# Shaping a helical minibinder for a Rhodobacterales chemotaxis protein

The target was a chemotaxis protein from Rhodobacterales, or possibly one domain of it. Its binding site was largely helical, with aliphatic and aromatic side chains set among polar and charged ones.

Target sequence: MTPTFQSRRTSLVPIAAALQAATVEYAESRLAFEKVSQELQAARLCQAPERVELADQSDAAVEAMEVSQERVANLMAGLQAMGGLSDFYAFVSAHNRDAT

Starting binder, 84 residues: MSKKEEALLKLFSENPELWKIYLASILLQLEHMLENSDVSDEFAELVELKDRIKTAEDFENFMKVLKEYIKIAEEVGKEKKAAA

Backbone model:
């Protein structure tokens, strides 16, 4: 008995949940980095004392952003290896505004 | 608009391919939770709104509708588990 298309979509639910969470984390880490980068730039222009702490925070934000980006990429690669990436795109296409 | 929604909007404006993947991940989970339910009108509204996002206000409205739909899907999912 061959697995149904619906059965394959059910097996994708756990990786879909992980990918959703990782995407949110990546988006938040990018915004956090951009904020600290702007603050650091301003502090450096004014030679403000907090520029040392902000530089450390910027380094930490870059690392966090890189970790979250790698997690998204690994989940996408895992989805592709499972043959699920085309199922994801087909699912979006089936739920796009229909021809009616 | 929340900080989370602001971050997502910026990410998706710079990375449209991630938007498609994020949307697929949410819709697949929601359709699975709502399989054979009678809340299809709310699901159709969500699907239609995703294609009309042109401004930050449109995105914020989409996220409000999505949150309500997720709440409904969780309630339906609890009922299905209890019945099984």

All structures and outcomes here were computed rather than measured. Each step compared a variant with the baseline, the best design up to that point.

## The second helix and the helices beyond

Step 1 combined I26V in the binder's second helix with V47I in its third. The original residues lay against target Q20 and H95, respectively. Our calculations indicated that the pair favored complex formation, and both were kept. V26 still met target Q20, the longer I47 reached target V92, and binder L18 and I21 gained contact with target M76. Better hydrophobic packing may have helped, but neither mutation was tested alone.

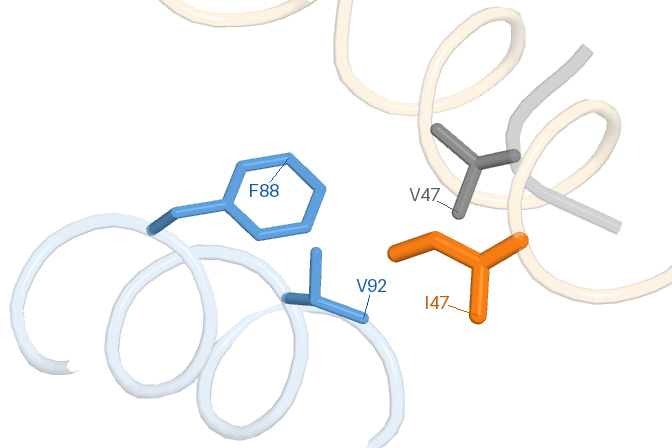
V47I near target F88 and V92, with the old binder laid onto the new pose (old side chain gray, new one orange, target residues blue). In every panel, a dashed line is a polar contact in that particular model; the discussion ignores those that don't recur across predictions.

Step 2, H32D, replaced a second-helix histidine that rested on target V13. Binding was predicted to weaken, and the baseline stood. The variant could not be placed reliably on the target, leaving the cause unclear.

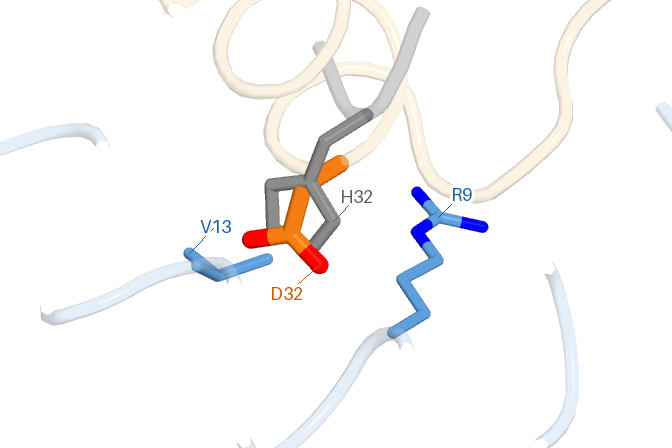
H32D with target R9 and V13.

Step 3, K20V, changed a lysine earlier in that helix, which leaned on target Y89. By the prediction, the binder probably held less tightly, so lysine stayed. No dependable structure emerged, but a short, branched valine may have lacked the reach to cover the tyrosine.

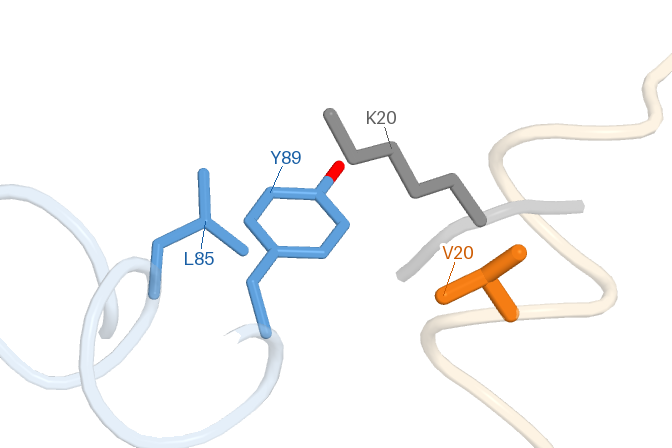
K20V with target L85 and Y89.

Step 4, E68R, reversed a charge in the binder's fourth helix, at a position with no lasting target contact. In short, better binding was expected, and R68 joined the baseline. The arginine made no persistent contact either. Elsewhere, binder L28 gained target F91 and binder Q29 hydrogen-bonded to the backbone of target A16, while packing on target V72 and M76 was lost. Any benefit was presumably indirect.

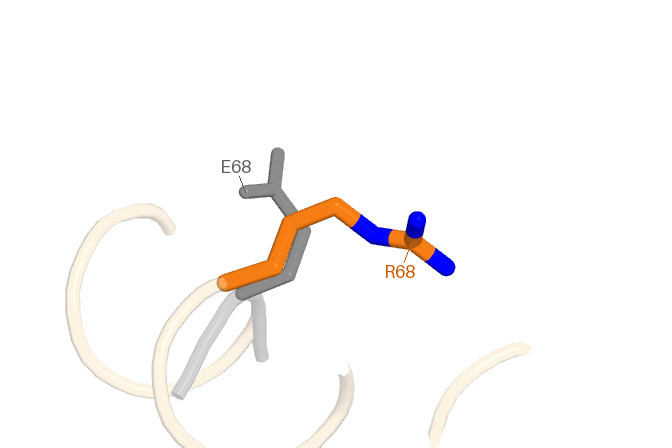
E68R, with the old binder laid onto the new pose and no target residue close enough to draw.

Step 5 tried H32D on this new baseline, where the histidine still touched target V13. The variant lost on predicted affinity and was set aside. D32 kept that contact and binder K50 gained a hydrogen bond to target N96, but binder E35 lost one to target Q6. This exchange did not clearly explain the result.

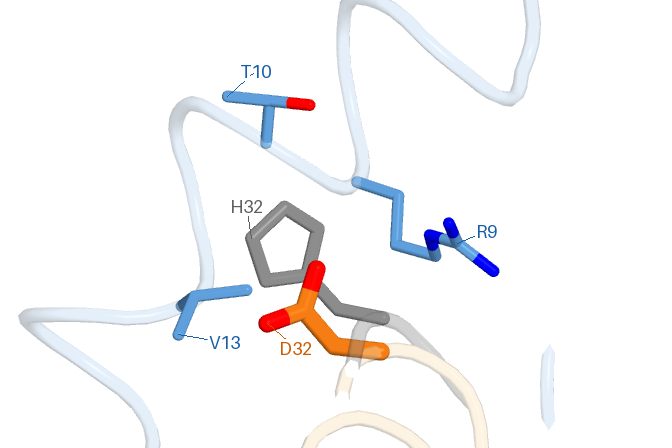
H32D with target R9, T10 and V13.

## Salt bridges to the target's arginines

Step 6, E14P, replaced a first-helix glutamate that formed a salt bridge with target R30. Carrying proline, the binder was expected to attach far less firmly, and the mutation was dropped. Its bound position was uncertain. Proline cannot form the salt bridge and lacks the backbone NH that helices use for hydrogen bonding, so either loss could have mattered.

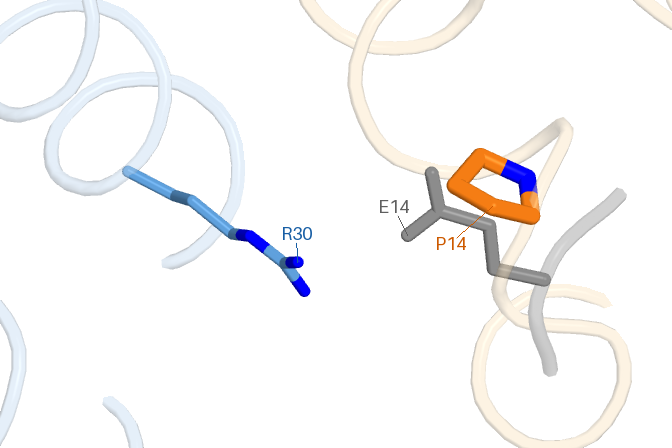
E14P with target R30.

Step 7, E31L, replaced a second-helix glutamate that paired with target R9, touched F91 and hydrogen-bonded to H95. Our calculations indicated that leucine disfavored complex formation, so E31 remained. L31 settled among target F5, F88 and F91, while binder L27 and L28 lost their hold on F91. The new nonpolar contacts apparently did not repay the lost polar bonds and disturbed packing.

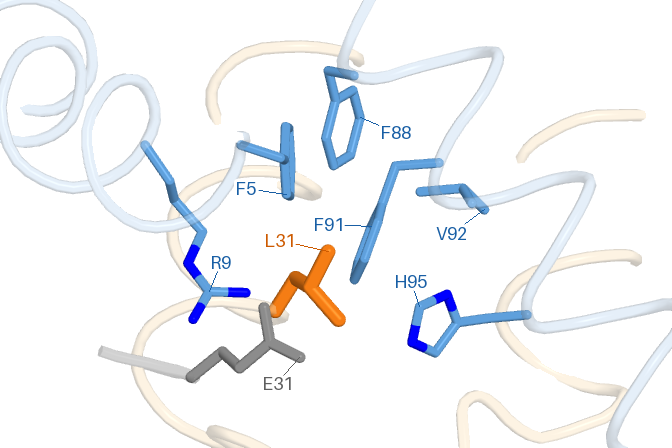
E31L with target F5, R9, F88, F91, V92 and H95.

## Along the second helix

Step 8, W19F, reduced a binder aromatic residue that had no consistent target contact. The computed call was improved binding, and F19 was carried forward. It too lacked a regular partner. Binder E6, A7 and L18 gained contacts with target L31, E28 and V72, respectively, while binder L8, L11 and F12 gave up some packing. The smaller ring may have let the first helix settle differently.

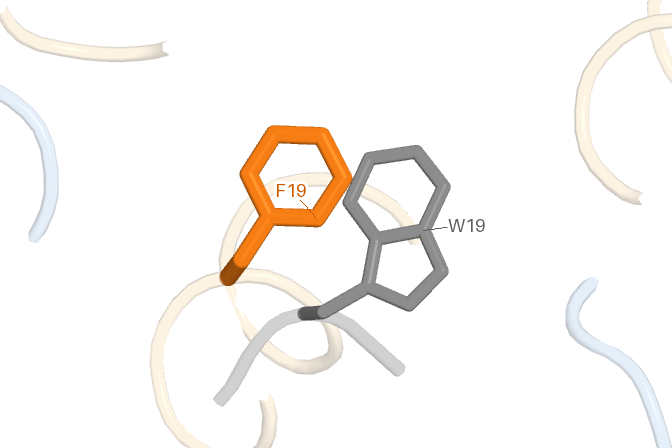
W19F, with no target residue near enough to be shown.

Step 9 joined S25W to the third-helix mutation I47L. Binder S25 had nestled against target A16, Q20 and F88, and binder I47 against target F91. The pair probably left the binder holding far less tightly, according to the model, and neither was kept. No trustworthy complex was obtained. Tryptophan plausibly overfilled the serine's space, although its effect could not be separated from that of I47L.

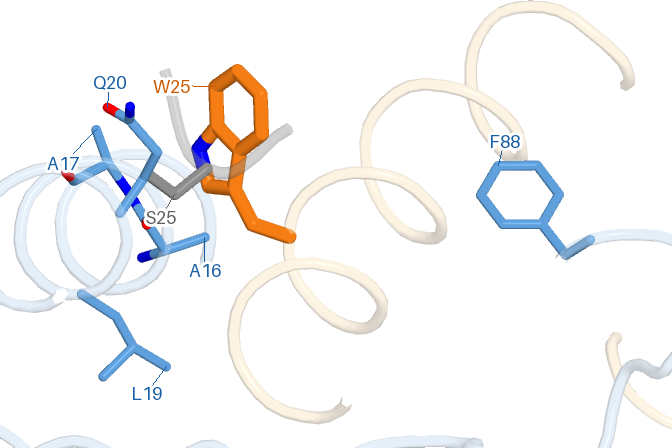
S25W with target A16, A17, L19, Q20 and F88.

Step 10, L18G, removed a side chain that contacted target T23, Y26 and V72. The prediction, briefly, was much worse binding, and leucine was retained. The variant's placement was doubtful, but glycine would be expected both to vacate this hydrophobic contact and to loosen the helix.

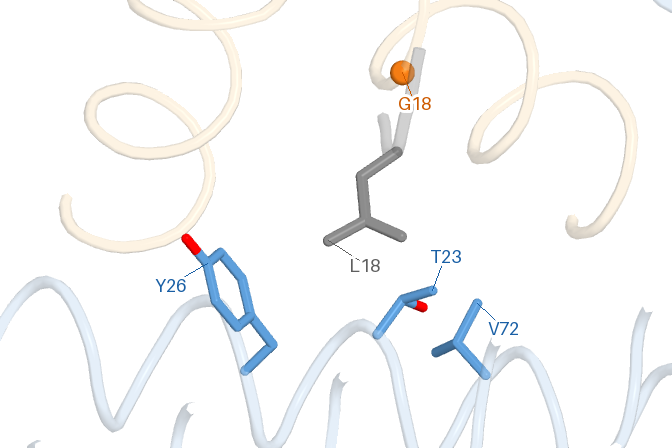
L18G with target T23, Y26 and V72, the variant laid onto the earlier design's pose.

Step 11 applied H32D to the baseline containing F19. Here the histidine touched target T10 and V13 and hydrogen-bonded to T10. Against this baseline, the variant won on predicted affinity and was adopted. D32 preserved the hydrogen bond and the V13 contact, binder I21 gained target Y89, and binder I47 shifted from target F91 to V92. Only W19F distinguished this background from that of step 5, so it may have positioned the binder where aspartate could use target T10.

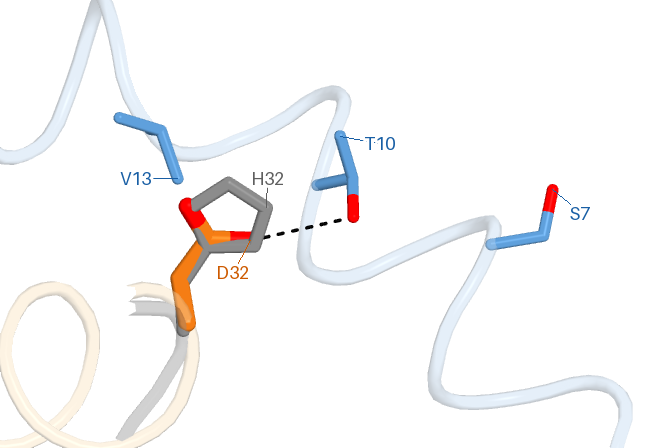
H32D with target S7, T10 and V13.

Step 12, K20A, shortened the lysine that now spanned target Y89 and V92. With alanine there, the binder was predicted to attach much less firmly, and the baseline was unchanged. A20 still touched target V92, but both it and binder A24 were out of contact with Y89. This suggested that lysine's long hydrocarbon stem helped hold the target's aromatic ring.

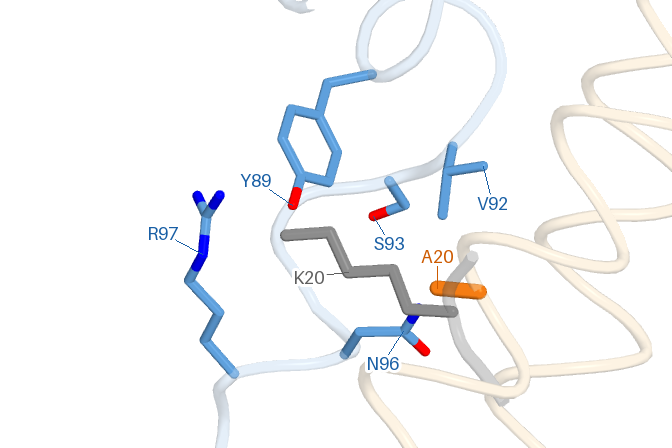
K20A with target Y89, V92, S93, N96 and R97.

## The first helix and the target's tyrosines

Step 13, L11F, enlarged a first-helix leucine seated on target Y26 and A27. Our calculations indicated that this strongly disfavored complex formation, and it was discarded. F11 met target A27, R30 and L31 but not Y26. Binder E6 lost its salt bridge to target K35, while binder K4 gained one to target E28. The rigid ring may have pushed the helix into a poorer fit.

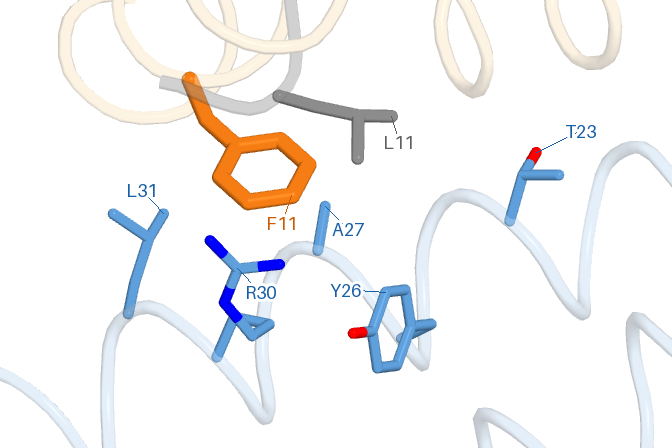
L11F with target T23, Y26, A27, R30 and L31.

Step 14, K20S, put a small polar residue in place of the lysine lying across target Y89 and V92. Modelled binding weakened relative to the baseline, which kept K20. Serine retained target V92 and hydrogen-bonded to N96, yet Y89 again lost contact with binder positions 20 and 24. The new bond seemingly could not replace the reach of lysine.

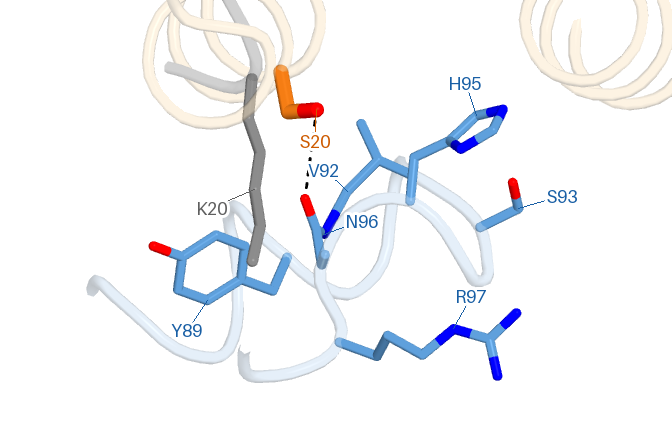
K20S with target Y89, V92, S93, H95, N96 and R97.

Step 15 paired L11M with S40R. Binder L11 rested on target Y26 and A27, whereas S40, in the third helix, had no stable partner on the target. The variant was predicted to bind about as tightly, and neither mutation was adopted. M11 touched target T23 and A27, and R40 approached the like charge of target R9. Flexible methionine may have fitted more easily than phenylalanine, though the paired mutations could also have offset each other.

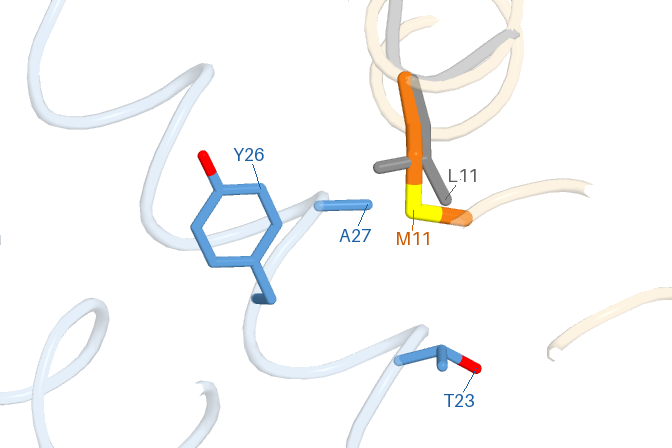
L11M with target T23, Y26 and A27.

Step 16, A7S, added a hydroxyl to a first-helix alanine tucked against target A27, E28 and L31. In short, worse binding was expected, and alanine stayed. Serine kept the same neighbors, while distant binder I47 lost target V92. The local contacts offered no explanation, but partly burying a hydroxyl or weakening the helix could have been costly.

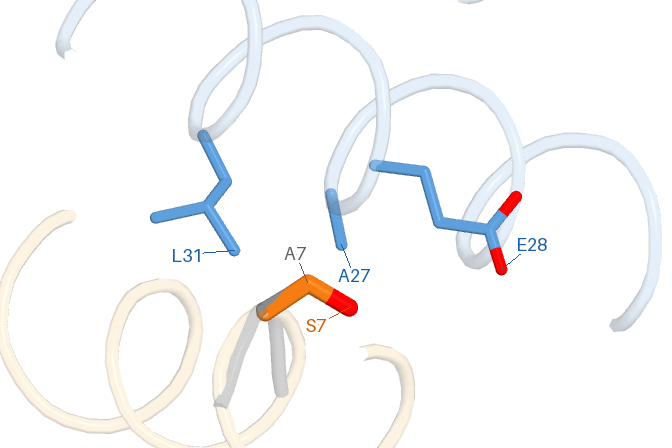
A7S with target A27, E28 and L31.

## The interface as a whole

The best design was the baseline established in step 11. It carried W19F, I26V, H32D, V47I and E68R, its interface was modelled with confidence, and its predicted binding was far better than that of the starting binder.

Final sequence: MSKKEEALLKLFSENPELFKIYLASVLLQLEDMLENSDVSDEFAELIELKDRIKTAEDFENFMKVLKRYIKIAEEVGKEKKAAA

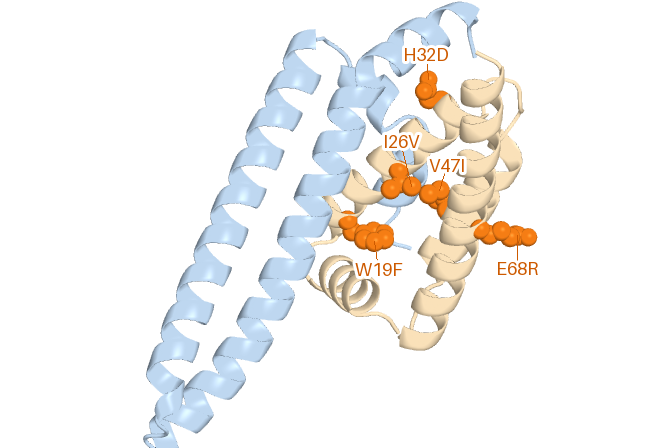
The final complex, with the target pale blue, the binder pale orange and side chains that differ from the start as orange spheres.

The predictions favored a binder whose second helix supplied most of the packing. Binder L18 provided an aliphatic side chain for target T23, Y26 and V72, and the long K20 covered target Y89 and V92. Binder I21, A24 and L28, which were never varied, gathered around target F88. On the first helix, the preference was for a small nonpolar residue at position 7 and leucine, or perhaps methionine, at 11. Glutamates at binder positions 14 and 31 complemented target R30 and R9, whereas aspartate at 32 was favored only once F19 was present.

The predictions argued against shortening binder positions 18 or 20, and against serine at 7, phenylalanine at 11, proline at 14 or leucine at 31. Bulk at 25 was also suspect, although it was tested only in a pair. Away from direct contact, they favored binder F19 and R68, which may have influenced how the contacting helices sat on the target.